# Redesigning a minibinder against a DUF600 family protein

The target, a DUF600 family protein from Actinomycetes (possibly a single domain of it): MTKPLGPEAQSEILSAITARLQMVLPAGWRHLQIDYTAVGDTVISGGLLRMENGGMVGVALPEDVDERFGALRAGMANPETGAWLHATYRLDYPDAATVEYDRQQMPLWDDAPSGADCTRELELYPRAAEFVPEWMRERLTSR

The starting binder, 65 residues long: MKSKAILVNLIVREIKERGYDTDEVIRIFLEKSEMTEEFKKEIKEEVKKQSGNKKDYKHEFFVKQ

Backbone model:
């Protein structure tokens, strides 16, 4: 429970995400982007699917994919830099997947993360003071 | 779980990464949805906003398999 995920375990979770998406994506898909963002217990995610005919549609993540991103975030946290706040996952037809993470930038939410979100984030995933972003520090100093 | 801000960002990133024409993407996307003139405006504004800092996504796109 308290062990962080090594690279192999991270890869296994990402492979499970990719396999699941390949099972549910409609015929004719070409590119999927997923943004998974979290601060504290607040999670906001979504995807954009591009079809071979040029169509684009917004999609919700399957619940088990959301859960796997959550497990990945928890397992990648470390006591120096905390957890990442944003993962960008891309899948190109037929099977080329990439992912990138960001531990610093404020998520692009309709309503910015609250002070309570930021307090909870540091309770769940502590980090050294120099790795707490300025925007987060500002929200922690209640007002 | 779906956020307007997340969707706008995804669309804008797709336009910029793939070199699509913004008006064409809006036309194609909106033919299949109930999206409004407000949504179109947000996409156009966000495309302009992100054009000033363009170092991040171009390199990512070409490094992947």
């Amino acid at each position: 429970m308290t062990k962080p995920l090594g690279p192999e375990a991270q890869s296994e979770i990402l492979s499970a995400i990719t396999a699941r998406l390949q099972m549910v994506l409609p015929a004719g898909w070409r590119h999927l982007q997923i943004d998974y963002t979290a601060v504290g217990d607040t999670v906001i995610s979504g995807g954009l699917l591009r079809m071979e005919n040029g169509g684009m549609v917004g999609v919700a993540l399957p619940e088990d994919v959301d859960e796997r991103f959550g497990a990945l975030r928890a397992g990648m946290a470390n006591p120096e830099t905390g957890a990442w706040l944003h993962a960008t996952y891309r899948l190109d037809y037929p099977d080329a997947a990439t992912v990138e993470y960001d531990r610093q930038q404020m998520p692009l939410w309709d309503d910015a993360p609250s002070g309570a979100d930021c307090t909870r984030e540091l309770e769940l995933y502590p980090r050294a003071a120099e790795f707490v972003p300025e925007w987060m520090r500002e929200r922690l100093t209640s007002r | 779980m779906k956020s307007k801000a997340i969707l706008v960002n995804l669309i804008v990133r797709e336009i910029k990464e793939r070199g699509y024409d913004t008006d064409e993407v809006i036309r194609i996307f909106l033919e299949k949805s109930e999206m409004t003139e407000e949504f179109k405006k947000e996409i156009k504004e966000e495309v302009k906003k992100q054009s000033g800092n363009k170092k991040d996504y171009k390199h990512e796109f070409f490094v992947k398999q």

The site lies mostly on the target's strands, where nonpolar L48 and M56 and the glycines G46 and G47 sit among polar Q33 and charged D35, R50 and R90. A target loop adds L108, W109 and D110. The binder lays helix 1 across this surface, while helix 2 rests against target M56 and V57.

All structures and binding outcomes here are computed predictions, not measurements. Each step makes one or more replacements in the baseline, the best binder so far, and is judged against it.

## 1. What does R18->D do in helix 1?

R18->D ranks worse, so the baseline stands. The arginine hydrogen-bonds to target H31 and pairs with target D92, though it lies near the target's positive R50. Aspartate may be too short to find a useful partner here, but the model gives no reliable pose to check.

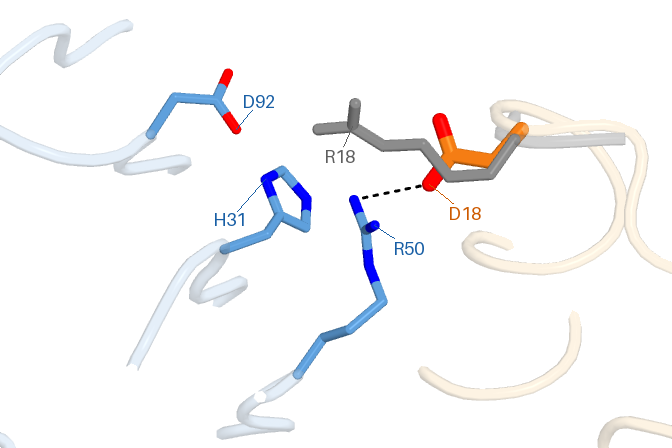
R18->D beside target H31, R50 and D92, with the old side chain gray, the new one orange and target residues blue. Dashes in these pictures mark polar contacts in a single prediction; the description keeps to bonds found in a majority of the models.

## 2. How does L10->Q fare?

L10->Q is predicted to be very harmful and is dropped. This helix 1 leucine packs against target Q33, D35, G47 and L48. With glutamine the binder cannot be placed with confidence, which suggests that a polar amide is costly to bury here.

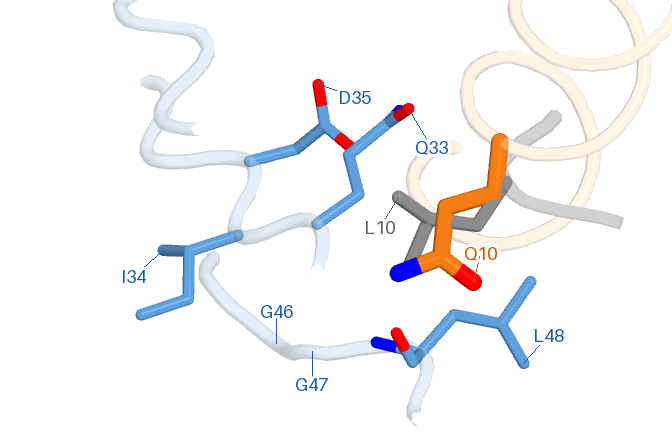
L10->Q among target Q33, D35, G47 and L48.

## 3. What follows from I6->Y + R13->K + K64->E?

I6->Y + R13->K + K64->E ranks far worse, and none is kept. In helix 1, I6 grazes the target around I44 to G46, while R13 bonds to target Q33 and D35. Binder K64, in helix 4, has no lasting target contact. The variant's placement is uncertain, and this step alone cannot assign blame.

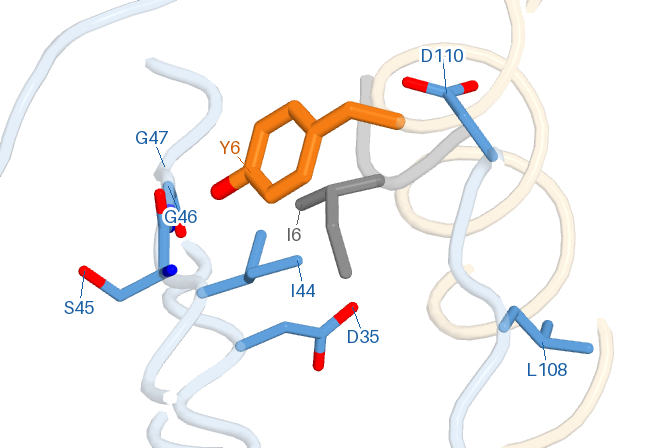
I6->Y, with the variant laid onto the baseline's pose, near target D35, I44, S45 and G46.

## 4. What about I6->Y alone?

With I6->Y the design is far less likely to bind, by the model, so isoleucine stays. Its light contact gives way to no dependable pose, perhaps because a bulky ring cannot fit against the target's strands. Tyrosine alone could account for the previous result, leaving the other replacements there unjudged.

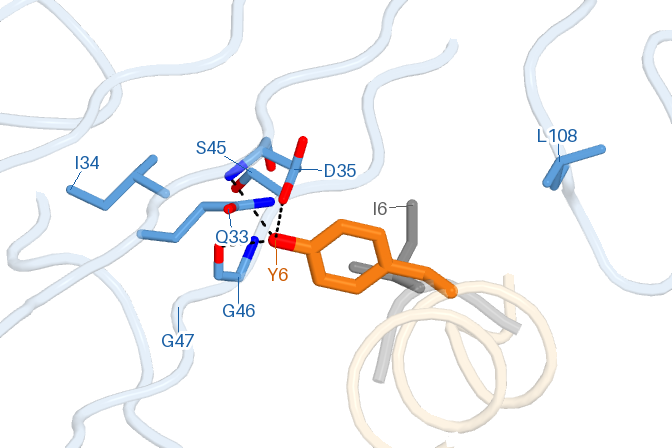
I6->Y near target D35, S45, G46 and L108.

## 5. What happens with K2->L?

K2->L ranks better and enters the baseline. Lysine, in the loop before helix 1, only brushes target S45, whereas leucine packs against target G58, V59 and A60. A nonpolar side chain probably suits this nonpolar patch. The binder also shifts, giving up E14's hydrogen bond to target H31 and R18's packing against it.

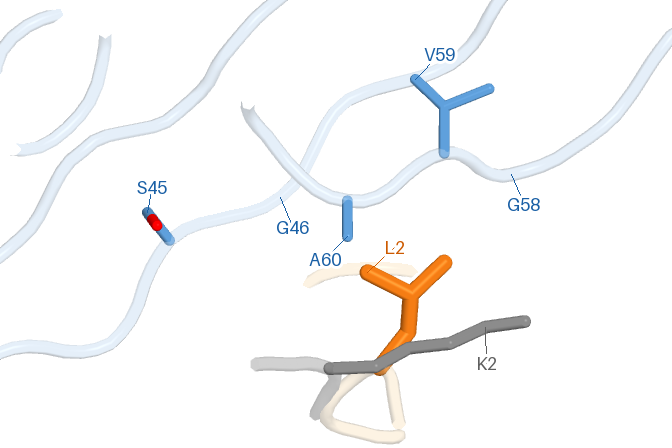
K2->L with target S45, G58, V59 and A60.

## 6. How does R18->E + K32->N + F61->D compare?

R18->E + K32->N + F61->D is predicted to be helpful, and all three carry forward. Position 18 loses its links to target H31 and D92 but turns a like-charge encounter with target R50 into a salt bridge. Glutamate's extra reach may explain the contrast with aspartate, though its effect is not isolated. In helix 2, N32 now skims target G55 to V57, while position 61 in helix 4 still lacks a steady partner.

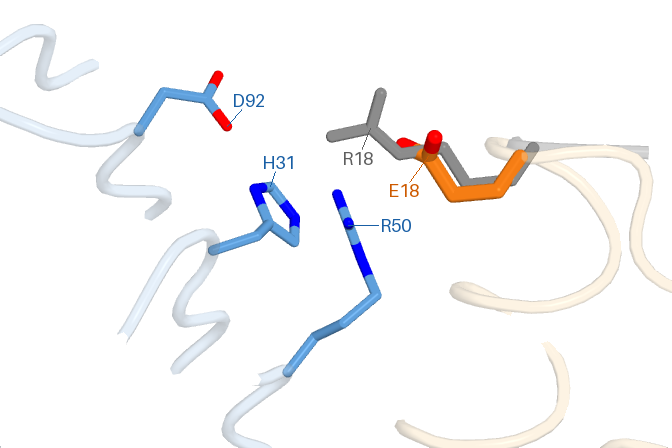
R18->E beside target H31, R50 and D92.

## 7. What does A5->I + E14->D + V25->P do?

A5->I + E14->D + V25->P ranks worse and is set aside. In helix 1, position 5 loses its packing against target W109 and its backbone bond to target D110. Binder D14 keeps target L48 and R50 but loses Q33 and M56. Proline, which tends to disrupt helices, gives up V25's contact from helix 2 to target M56. Hydrogen bonds from binder S3, K4 and N9 also vanish, so several causes are plausible.

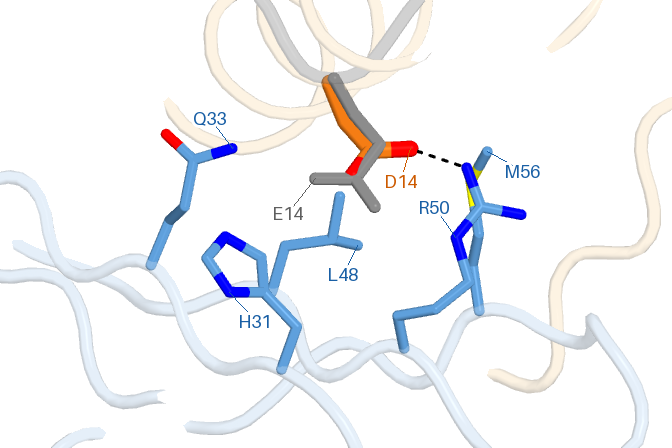
E14->D near target Q33, L48, R50 and M56.

## 8. What is the effect of I6->L?

I6->L makes the design more likely to bind, by the model, and joins the baseline. Isoleucine by now packs against target D35, I44 and G46, and leucine adds S45. The two are equal in size, so the gain probably comes from shape: leucine branches farther from the backbone and also suits a helix better.

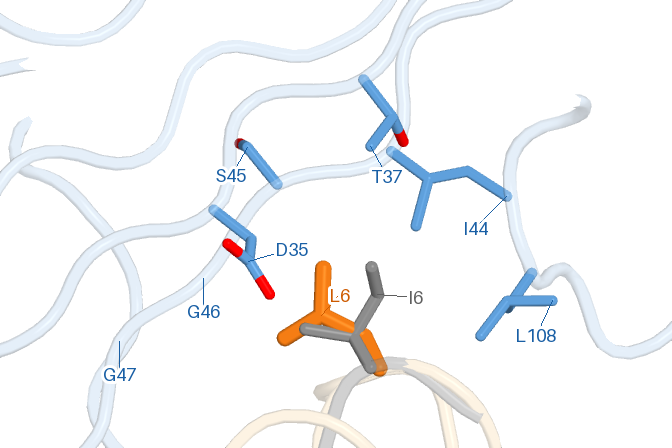
I6->L among target D35, I44, S45 and G46.

## 9. How does S33->N + K48->R fare?

S33->N + K48->R ranks better and becomes the baseline. Serine, in the loop after helix 2, has no steady partner, but asparagine hydrogen-bonds to the backbone of target M56 and G58 and packs against V57. Binder N32 gains a bond to the target M56 backbone and binder E17 one to target Q33, while binder F29 leaves target V57. Binder position 48, in helix 3, stays off the interface, so the new amide is the likelier, though unproven, cause.

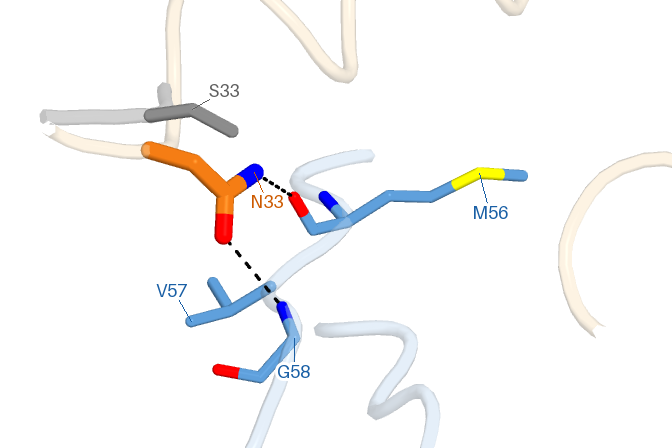
S33->N beside target M56, V57 and G58.

## 10. What follows from L10->S + E14->L?

The model finds L10->S + E14->L very harmful, and the baseline holds. Serine is small and polar, and probably cannot replace L10's packing over target G47 and L48. Leucine cannot make E14's polar bonds to target Q33 and R50. No trustworthy pose emerges, and the two effects are not separated.

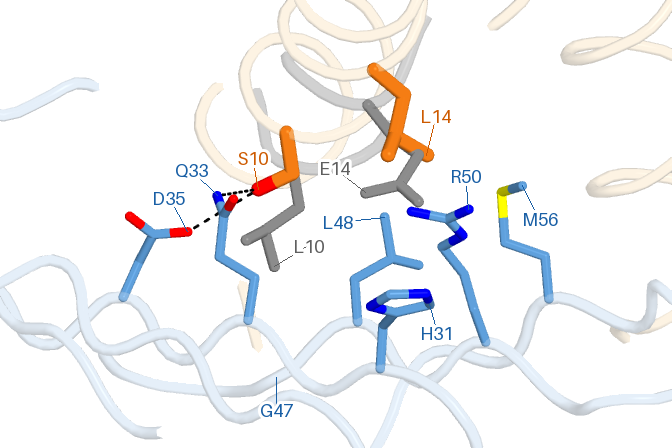
L10->S + E14->L with target Q33, G47, L48 and R50.

## 11. What does L10->Q do on this baseline?

L10->Q again ranks far worse and is rejected. This time glutamine has a modelled position, touching target G47 and L48 and hydrogen-bonding to D35 and the G46 backbone. However, leucine's packing against target Q33 and D35 disappears, and binder E14, E17 and N32 lose contacts. New hydrogen bonds apparently do not repay the lost nonpolar fit.

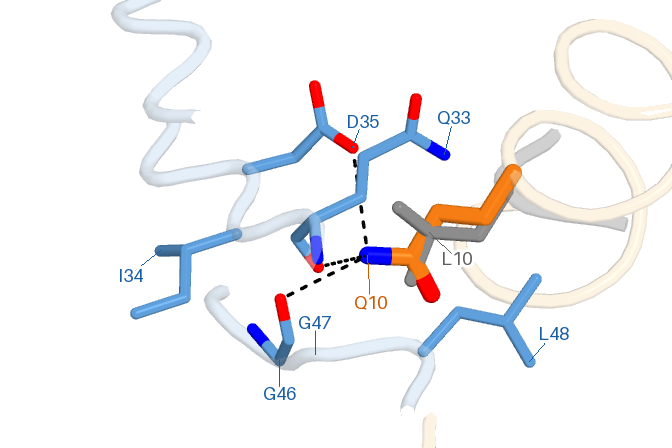
L10->Q near target D35, G46, G47 and L48.

## 12. What happens with E14->D + F29->N?

With E14->D + F29->N, binding is far less likely, by the model, so neither stays. In the baseline, E14 reaches target Q33, L48 and R50, and F29 in helix 2 covers target L48 and M56. The variant has no reliable placement. Losing the aromatic cover may matter, but so may shortening the acid.

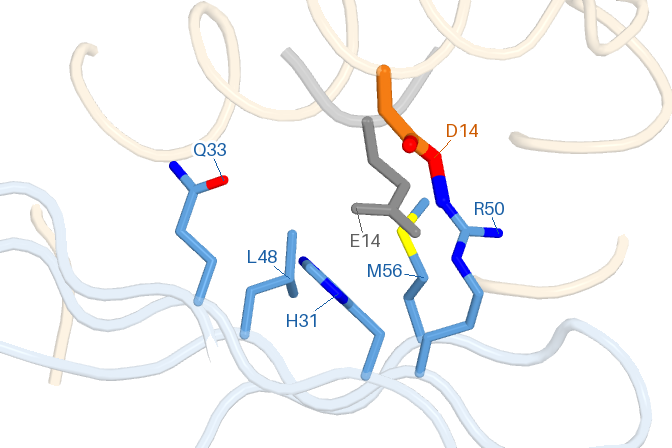
E14->D beside target Q33, L48 and R50.

## 13. How does L6->I + N33->S compare?

L6->I + N33->S, which restores two starting residues, ranks worse and is dropped. Position 6 loses target S45, position 33 loses its hold on target M56 to G58, and binder N32 loses its bond to the target backbone. Binder E14 regains packing against target M56, evidently too little to compensate. This agrees with steps 8 and 9.

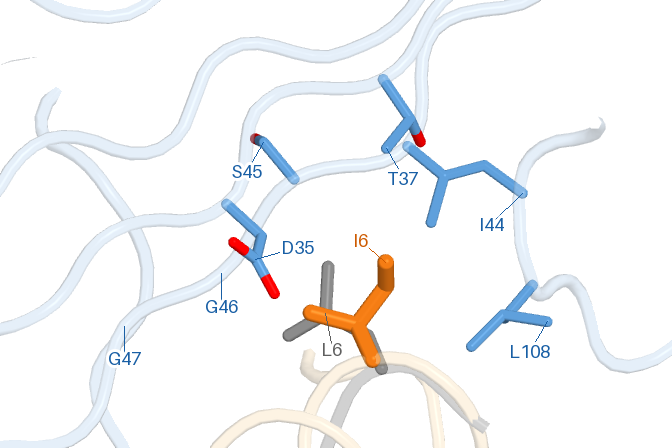
L6->I among target D35, I44, S45 and G46.

## 14. What does A5->K + L10->V + E17->Q do?

A5->K + L10->V + E17->Q is predicted to be very harmful, leaving the baseline unchanged. All three lie in helix 1. Lysine may crowd the spot where alanine meets target W109 and D110, valine has less reach than leucine, and glutamine lacks the charge that pairs E17 with target R90. The pose is too uncertain to tell which matters most.

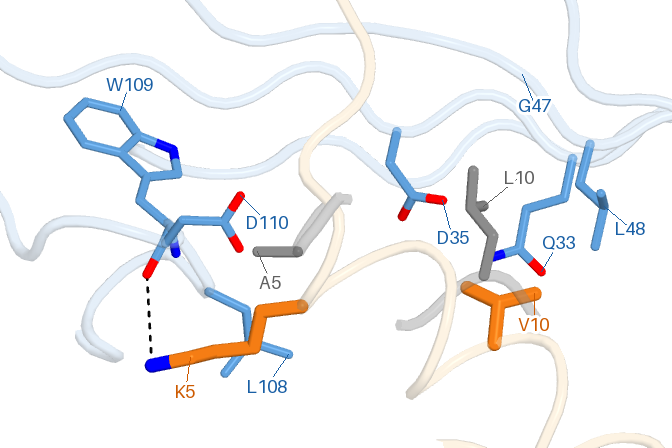
A5->K + L10->V with target G47, L48, W109 and D110.

## 15. What is the effect of R13->L + E17->Q?

R13->L + E17->Q ranks far worse and is not kept. The salt bridges from binder R13 to target D35 and from binder E17 to target R90 go, as do their hydrogen bonds to target Q33. Leucine merely packs against Q33, glutamine hardly reaches the target, and binder E14 and N32 also lose contacts. The result suggests that this patch favors complementary charges.

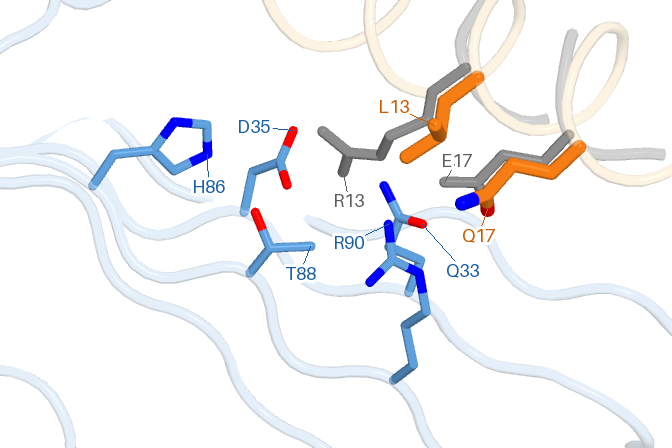
R13->L + E17->Q near target Q33, D35 and R90.

## 16. How does E14->V fare?

E14->V is predicted to be harmless, ranking about the same, and the baseline keeps glutamate. Valine gives up the hydrogen bond to target Q33 and the salt bridge to target R50, but packs against target L48 and R50. Binder E18 also gains packing against R50. Its charge may already satisfy that arginine, making a charge at position 14 dispensable.

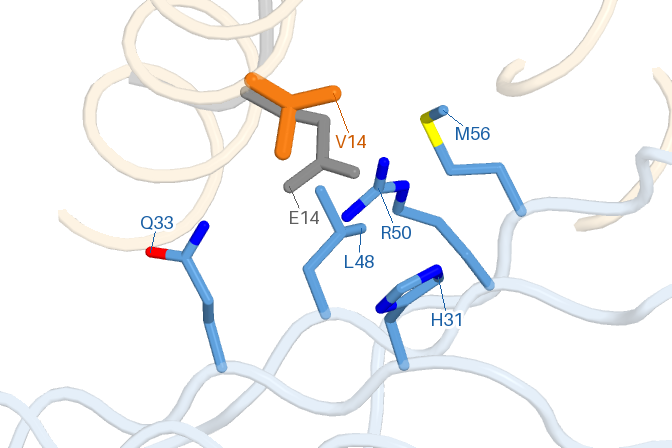
E14->V beside target Q33, L48 and R50.

## 17. What follows from N9->L + E17->R + E18->Q?

N9->L + E17->R + E18->Q leaves the design far less likely to bind, by the model, and is discarded. Along helix 1, leucine cannot make N9's hydrogen bond to target D35, arginine would face the like charge of target R90, and glutamine cannot form E18's salt bridge with target R50. Any of these could contribute, as the model settles on no clear pose.

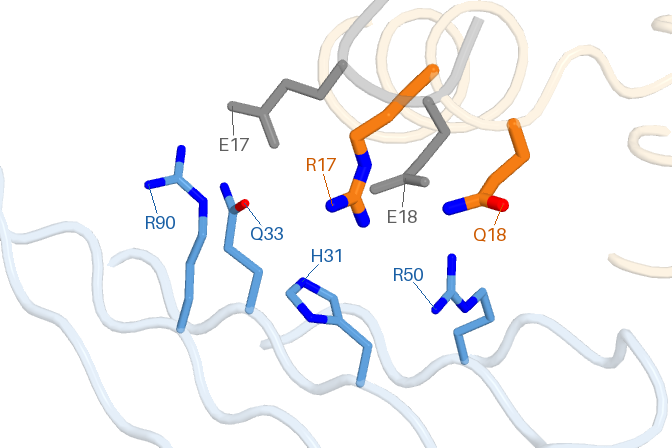
E17->R + E18->Q with target Q33, R50 and R90.

## 18. What happens with L2->N + N9->M?

L2->N + N9->M ranks far worse, so the baseline remains. Position 2 leaves target G58, V59 and A60 and only grazes D110. Methionine trades N9's hydrogen bond for packing against target D35, H86 and L108, while binder S3, L6 and E17 lose contacts. A cost for removing L2 would fit step 5, but methionine may share the blame.

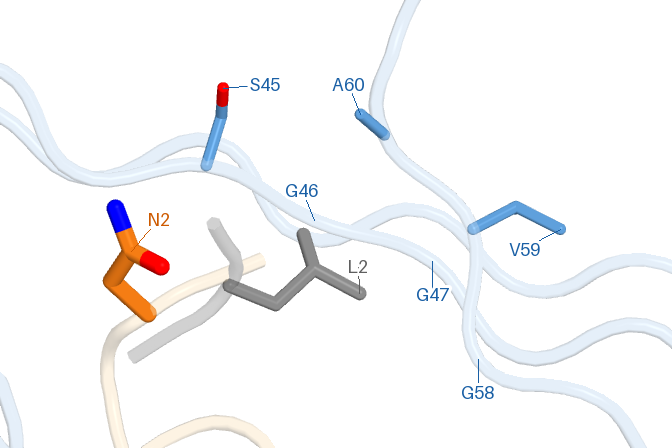
L2->N near target G58, V59 and A60.

## What does this target want from a binder?

The best design comes from step 9 and ranks far better than the start, with a confidently predicted interface. It carries K2->L + I6->L + R18->E + K32->N + S33->N + K48->R + F61->D.

Its sequence: MLSKALLVNLIVREIKEEGYDTDEVIRIFLENNEMTEEFKKEIKEEVRKQSGNKKDYKHEDFVKQ

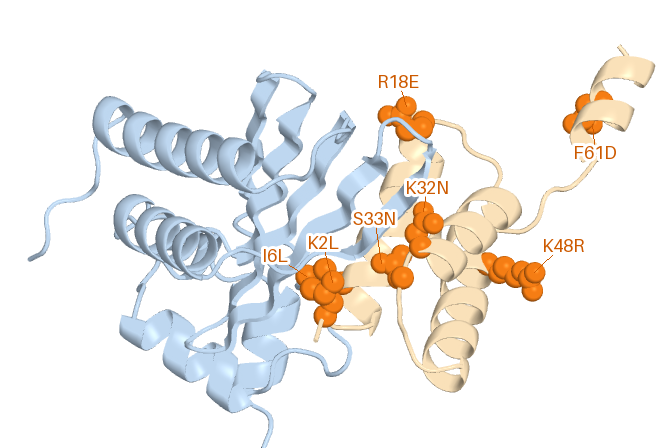
The whole final complex, with the target pale blue, the binder pale orange and side chains that differ from the start as orange spheres.

The predictions favor leucine at binder positions 2, 6 and 10, lying respectively against target G58 to A60, I44 to G46, and G47 and L48. Small A5 meets target W109 and, with binder S3 and K4, bonds to target D110. The binder's Y20, V25, I28 and F29 cover target M56, and its I11 rests on target L48.

Around this core, the favored design matches polar partners: binder N9 and R13 with target D35, binder E17 with target R90, and binder E18 with target R50. Asparagines at binder positions 32 and 33 bond to the target's backbone. Support for these polar choices comes from grouped replacements, so their individual worth is less certain. Position 14 accepts valine as well as glutamate.

The predictions argue most directly against tyrosine at position 6, glutamine at 10 and aspartate at 18. They also disfavor combinations that strip helix 1 of its salt bridges or remove nonpolar packing from helix 2.